# Nanobody side chains against the helical face of a Mg chelatase-related domain

A helical surface that mixes leucines and tyrosines with charged side chains poses a double problem: a binder must cover the greasy patches while finding partners for the polar groups it buries. The target here was such a surface, on a Mg chelatase-related protein C-terminal domain-containing protein from the Microgenomates group. The binder was a nanobody of 126 residues.

Target sequence: MTIDELLPRVEYSALLCLNRASEQFAFSYRRYESMLRISYTIASLDQSDIVTKHQLLEALQYREQRI

Starting nanobody: QVQLVESGGGLVQAGGSLRLSCAVSGRGFGAYGVGWFRQAPGKEREFVATINWSGGTTLYADSVKGRFTISRDTAKNMVFLQMNSLKIEDTALYYCAVTYYFSERDPDNPKLYTYWGQGTQVTVSS

All structures and binding effects described here were computed, and none was observed in an experiment. Numbering runs sequentially along each chain, without an antibody scheme. A script chose the mutations, always in the binder, and each trial was built on and compared with the best design so far.

## The three loops against the helices

Trial 1 made Y32I in CDR1, where the tyrosine had no steady contact with the target. The Y32I form was predicted to grip the target far less tightly, and the starting design stayed in place. No reliable bound arrangement emerged. Lost contacts could not explain this, but the ring may have supported the shape of the binder's own loops.

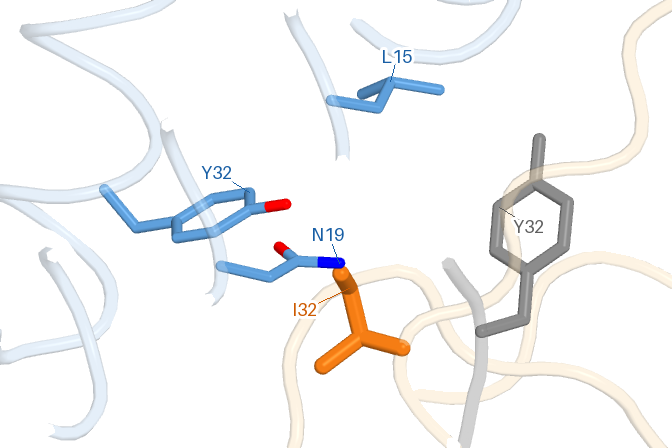
Y32I laid onto the earlier pose, with the old side chain gray, the new one orange and target L15, N19 and Y32 blue. Only one of the repeated predictions is pictured each time, with dashes for its possible hydrogen bonds; some don't hold up in repeat predictions, and the text doesn't count them.

Trial 2 combined F29Y+N52Q+Y100S. Binder F29 grazed target Y12, and N52 in CDR2 hydrogen-bonded to target E23. Y100 in CDR3 packed against target I3, L7, Y29 and Y32, hydrogen-bonding to Y29 and, through its own backbone, to Y32. Were the binder to take on all three, the predicted result would be a loss of binding. The variant's placement was uncertain. Serine probably left a hydrophobic patch uncovered, though either other mutation could have contributed.

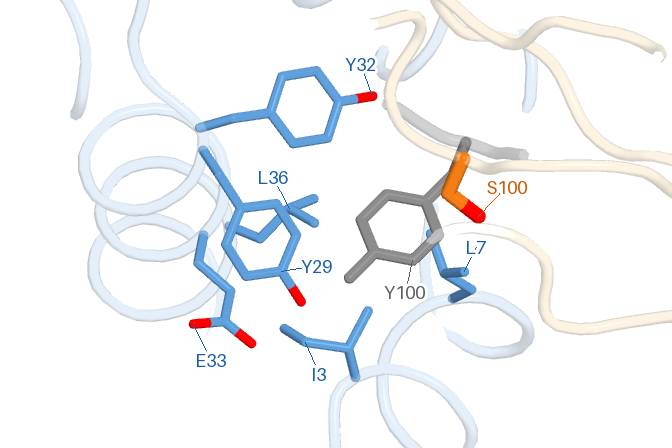
Y100S laid onto the earlier pose, near target I3, L7, Y29 and Y32.

Trial 3 tried Y32W at the CDR1 tyrosine that lacked steady contacts. I'd call Y32W neutral for predicted binding, and it was not kept. The tryptophan only brushed target L7. Since tryptophan served where isoleucine had not, this position seemed to favor an aromatic ring.

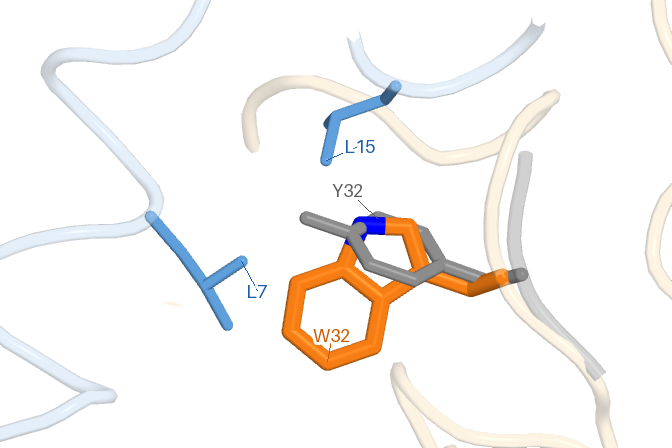
Y32W beside target L7 and L15.

Trial 4 made Y100N+Y101F. Alongside Y100 and its hydrophobic patch, binder Y101 packed against target S28, Y29 and Y32 and hydrogen-bonded to the backbone of F27 and Y29. This form was predicted to grip much less tightly, and its docking was unresolved. Asparagine offers little nonpolar surface and phenylalanine lacks a hydroxyl for hydrogen bonding, so both were plausible causes.

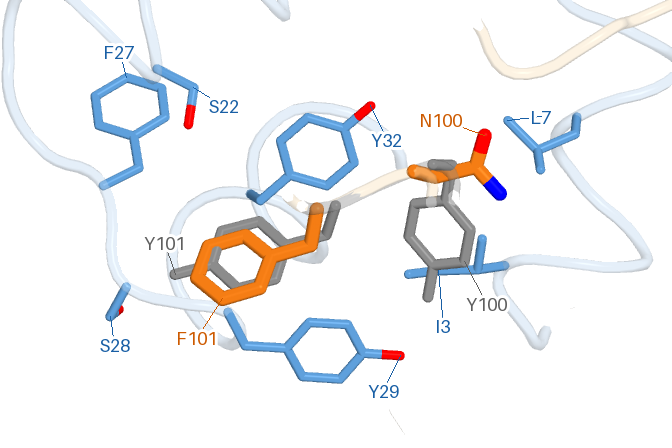
Y100N+Y101F with target I3, L7, F27, S28, Y29 and Y32.

Trial 5 joined F29Y+S54P+Y100L. Binder F29 lightly touched target Y12, S54 had no lasting contact, and Y100 covered the patch around target L7. With these mutations, the computed result was a large loss of binding, with no dependable pose. Leucine preserved hydrophobic character but changed the shape, while proline may have distorted CDR2. The effects could not be separated.

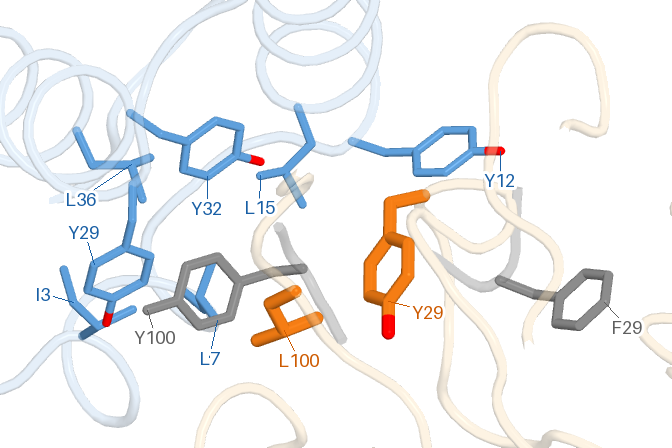
Y100L and F29Y laid onto the earlier pose, near target I3, L7, Y12, Y29 and Y32.

Trial 6 made G30L+W53V. Binder G30 just reached target Y12 and L16, whereas W53 in CDR2 lay across target L16, N19, R20 and E23 and hydrogen-bonded to E23. I'd call the pair a heavy loser for predicted binding. No convincing complex formed in the model. Valine has neither tryptophan's broad face nor its ring NH, and leucine may also have crowded the space around the former glycine.

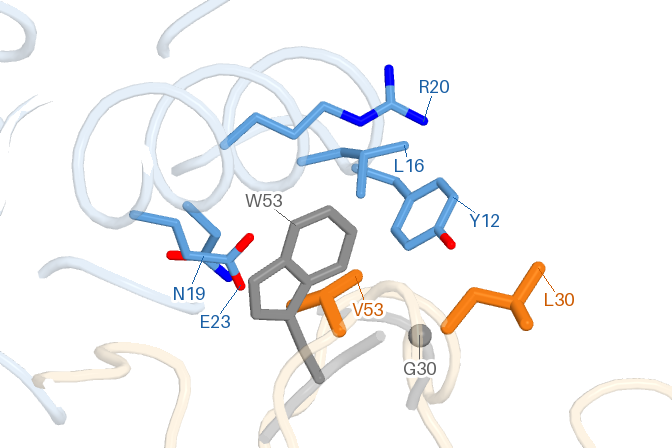
W53V and G30L with target Y12, L16, N19, R20 and E23.

## CDR3 and the target's two neighboring tyrosines

Trial 7 paired Y101E+T114L. Binder Y101 engaged the target from F27 to Y32, while T114 skimmed target D4. The Y101E+T114L form was expected to hold the target far more weakly, and it could not be placed with confidence. Glutamate probably suited the site poorly, replacing a packing ring with a charge that cannot donate hydrogen bonds, although T114L was not tested alone.

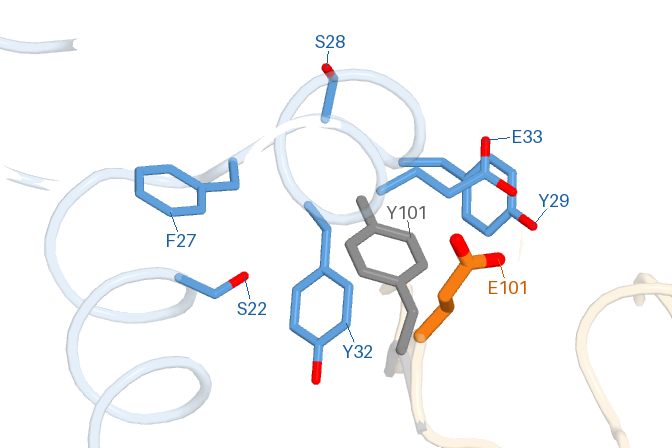
Y101E laid onto the earlier pose, near target F27, S28, Y29 and Y32.

Trial 8, Y100A+Y101R, replaced both CDR3 tyrosines that packed against target Y29 and Y32. Were the binder to adopt these, the modelled result would be a severe loss of binding. The pose was again uncertain. Alanine likely left a gap, and flexible, charged arginine may have been a poor substitute for a flat ring.

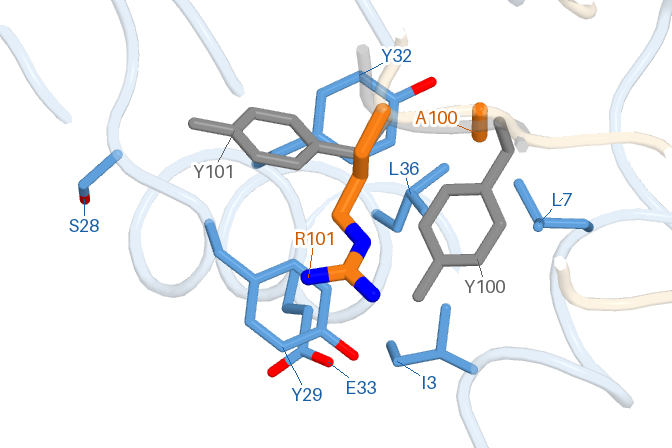
Y100A+Y101R with target I3, L7, S28, Y29 and Y32.

Trial 9 isolated Y100N, at the tyrosine covering target I3, L7, Y29 and Y32. I'd call Y100N a loser by a wide predicted margin, and it yielded no trustworthy pose. This mutation alone was thus enough for a loss like that in trial 4, leaving the effect of Y101F unknown. A small polar amide was presumably ill suited to so hydrophobic a patch.

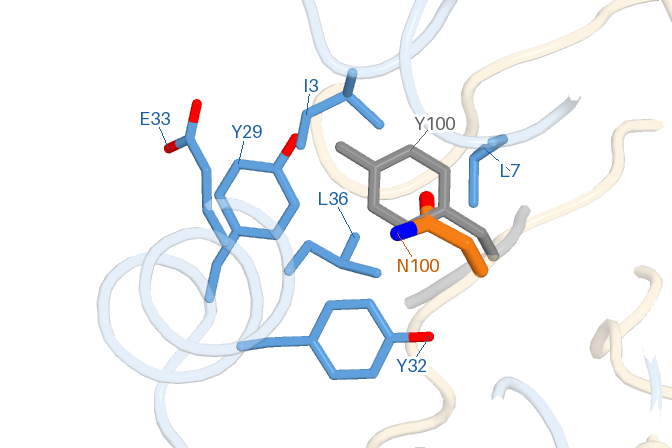
Y100N with target I3, L7, Y29 and Y32.

Trial 10 made L112F, where the CDR3 leucine rested on target Y29. The L112F form was predicted to grip about as tightly, so the starting design remained the best design so far. Phenylalanine rested on the same tyrosine and reached no new partner, which suggested that the extra bulk was tolerated but added little.

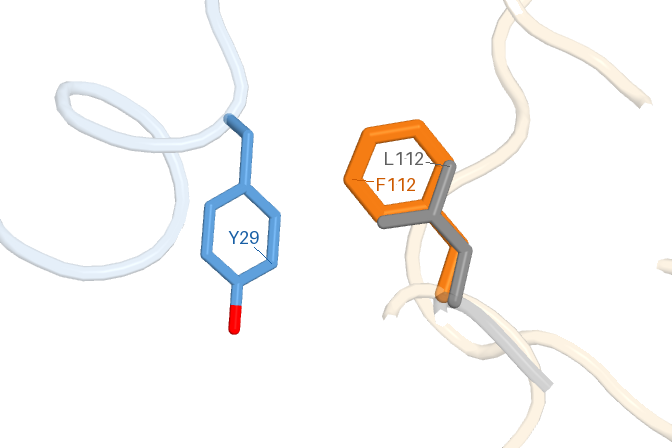
L112F beside target Y29.

## CDR1, CDR3 and the surface around target L7 and Y12

Trial 11 introduced G28R in CDR1, where the glycine made only glancing contact with target Y12. Were the binder to take on G28R, the predicted result would be an improvement in binding, and it was carried forward. The arginine packed against target P8 and Y12 and hydrogen-bonded to the backbone of L7, P8 and V10. Carbonyls at the end of a helix often lack partners within it, and the long arginine probably supplied the donors they needed.

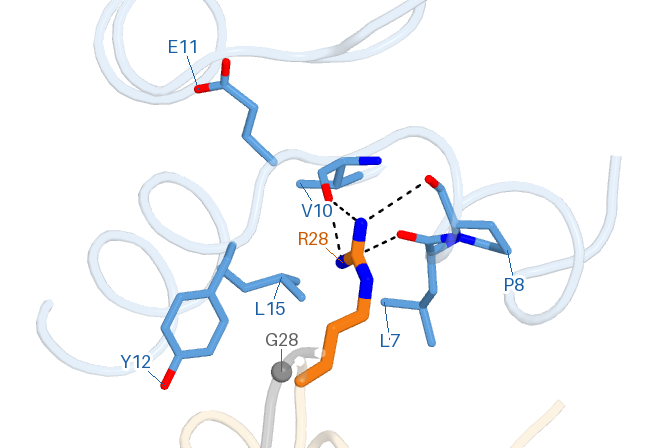
G28R with target L7, P8, V10 and Y12.

Trial 12 added A31S+N52H+Y100R to that design. Binder A31 packed on target L15 and hydrogen-bonded through its backbone to N19, N52 bonded to target E23, and Y100 covered its usual patch. I'd call this set a major loser for computed binding. No clear binding geometry remained. Polar or charged groups at two hydrophobic contacts were a likely cost, and histidine may have disturbed the bond to E23.

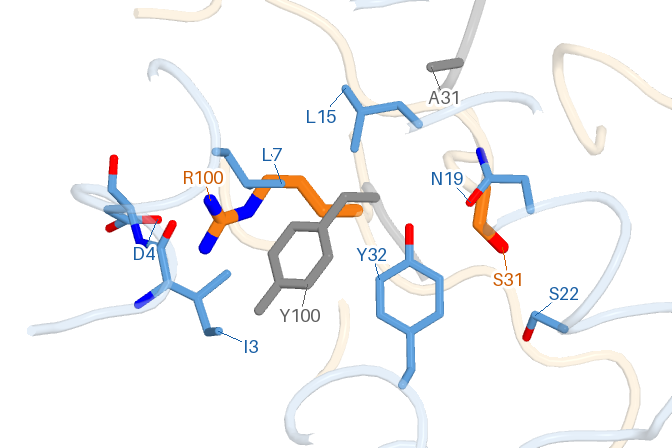
Y100R and A31S laid onto the earlier pose, near target I3, L7, L15, N19 and Y32.

Trial 13 combined R27Y+R28V+Y100H. Binder R27 grazed target Y12, R28 held the target backbone at L7, P8 and V10, and Y100 lay on target I3, L7, Y29 and Y32. This form was predicted to grip far less tightly, with no settled pose. Valine could not reproduce arginine's side-chain hydrogen bonds and histidine is more polar than tyrosine, so two contacts may have weakened together.

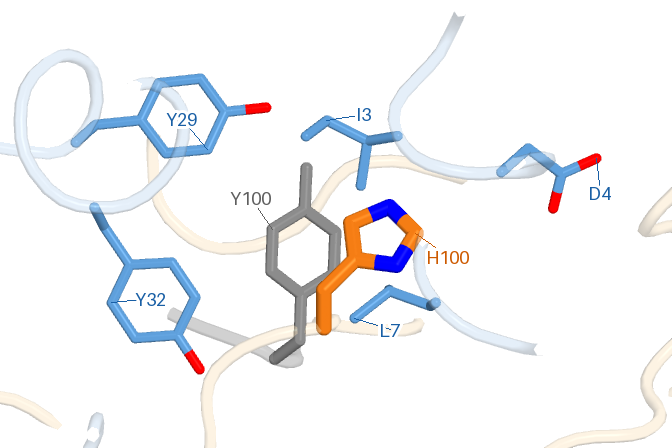
Y100H with target I3, D4, L7, Y29 and Y32.

Trial 14 made L112V, shortening the side chain that lay against target Y29. The expected result was a loss of binding, and the leucine stayed. Valine still touched Y29, so the contacts alone did not explain the drop. Given that phenylalanine had been tolerated, the position probably needed at least leucine's reach.

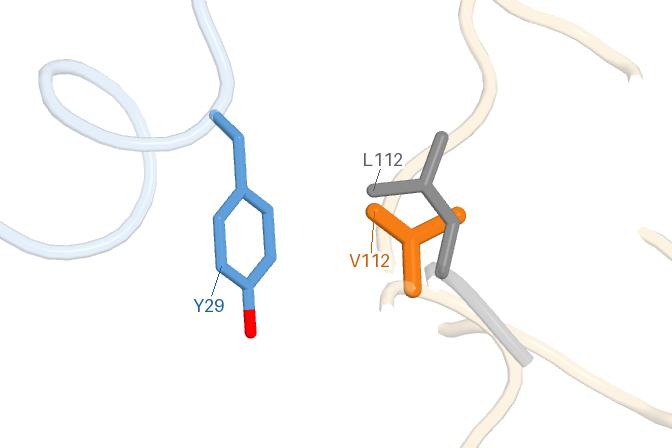
L112V beside target Y29.

Trial 15 made A31V+Y100I+P110R. Binder A31 touched target L15 and N19, Y100 packed and hydrogen-bonded around target Y29 and Y32, and P110 in CDR3 had no steady contact. I'd call the combination a winner for predicted binding, and all three were carried forward. V31 packed against target Y12, L15 and L16 and kept the backbone bond to N19. I100 touched only target L7 and Y32, without the tyrosine's hydrogen bonds, and R110 found no regular partner. Wider hydrophobic cover by valine may have driven the gain, but no mutation was isolated. In this setting, position 100 could evidently do without a ring.

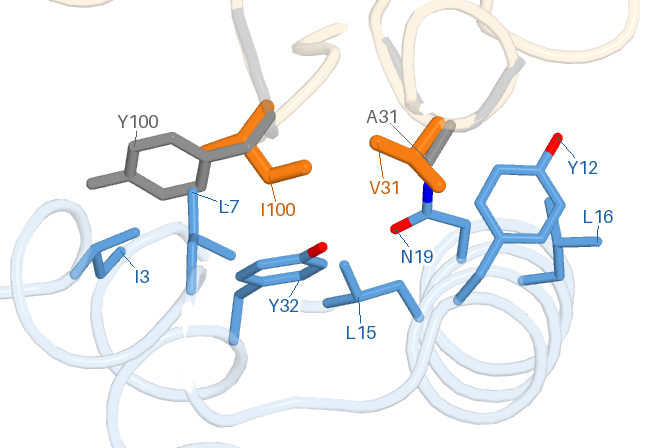
Y100I and A31V with target L7, Y12, L15, L16, N19 and Y32.

## The central contacts and the rim

Trial 16 tried R28V+W53S+I100V. Binder R28 now bonded to the backbone of target L7 and V10 and packed on Y12, W53 spanned target L16 to E23, and I100 touched target L7 and Y32. This form was modelled as gripping much less tightly, and its position on the target was uncertain. Shrinking a contact residue in every loop probably removed too much of the interface at once.

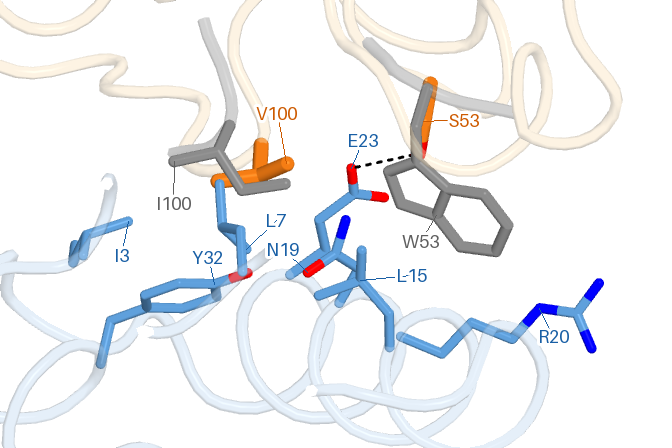
I100V and W53S with target L7, N19, R20, E23 and Y32.

Trial 17 reversed a charge with R27D, at a CDR1 residue that scarcely touched target Y12. Were the binder to take on R27D, the prediction would be essentially no change in binding, and it was not kept. Aspartate made the same faint contact, consistent with a peripheral position. Elsewhere, binder R105 gained a hydrogen bond to the backbone of target F27, without evident benefit.

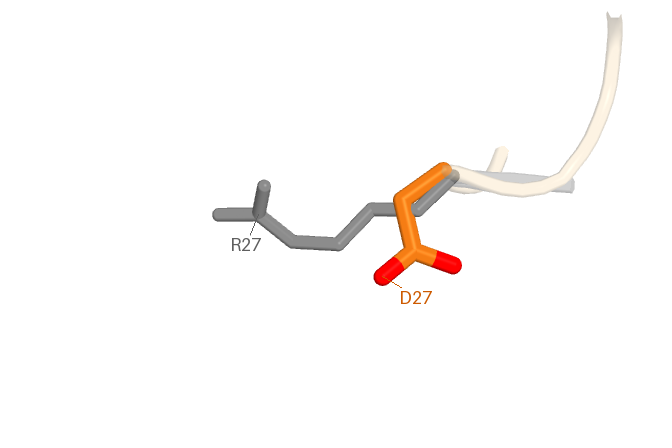
R27D, with no target residue close enough to be drawn.

Trial 18 joined Y32R+L112R+T114Y. Binder Y32 now brushed target L7, L112 packed on target Y29, and T114 grazed target D4. I'd call these mutations a substantial loser for predicted binding. The model gave no reliable complex. Losing the ring at binder position 32 echoed trial 1, and a charge at 112 may have spoiled a nonpolar contact, though the blame could not be divided.

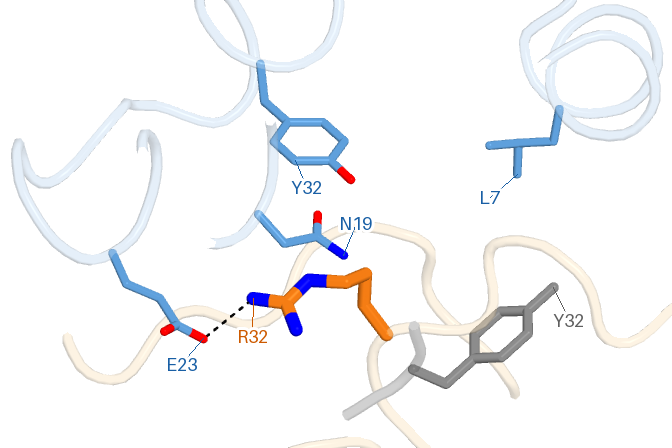
Y32R with target L7, N19, E23 and Y32.

Trial 19 made G33S+G56S, in CDR1 and CDR2 respectively, where neither glycine had a steady target contact. The G33S+G56S form was predicted to grip more tightly, and both mutations were kept. Neither serine made a steady contact, so the contacts did not explain the gain. Replacing flexible glycines may have steadied the loops.

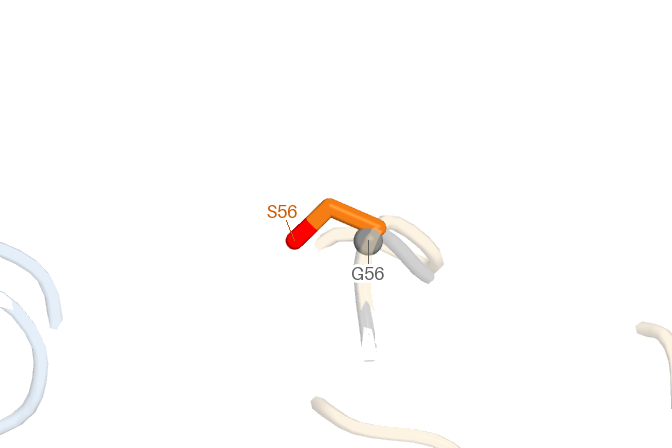
G56S, with no target residue close enough to be drawn.

## The whole interface

The best design overall carried G28R+A31V+G33S+G56S+Y100I+P110R. It was predicted to bind far better than the starting nanobody, and its interface was modelled with confidence.

Final nanobody: QVQLVESGGGLVQAGGSLRLSCAVSGRRFGVYSVGWFRQAPGKEREFVATINWSGSTTLYADSVKGRFTISRDTAKNMVFLQMNSLKIEDTALYYCAVTIYFSERDPDNRKLYTYWGQGTQVTVSS

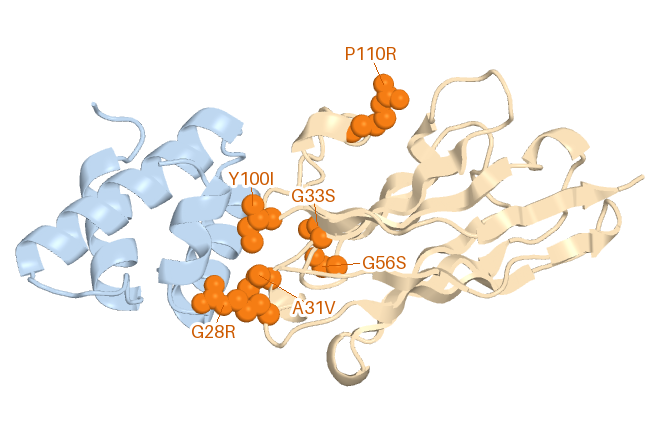
The final complex, with the target pale blue, the binder pale orange and the side chains that differ from the start shown as orange spheres.

The predictions favored an interface shared among all three loops. In CDR1, they favored a long hydrogen-bond donor, R28, reaching the backbone of target L7 and V10, and a compact hydrophobic residue, V31, against target Y12, L15 and L16. In CDR2, they favored retaining N52 and the broad ring of W53, both bonded to target E23, although these were only ever changed alongside other residues.

In CDR3, the predictions favored hydrophobic bulk at 100 over target L7 and Y32, supplied by tyrosine or, with its accompanying mutations, isoleucine. Hydrophobicity was no guarantee, since the combinations containing leucine or valine there fared badly. They also favored keeping Y101, which both packed and bonded to the target backbone at F27 and Y29, and leucine or phenylalanine at 112 against target Y29. Away from the main contacts, they favored an aromatic ring at binder position 32 and the serine pair at 33 and 56.

The clearest changes to avoid were a small polar residue at 100, valine at 112 and isoleucine at binder position 32. With less certainty, the predictions also disfavored shrinking R28 or W53 and putting charges at 100, 101 or 112.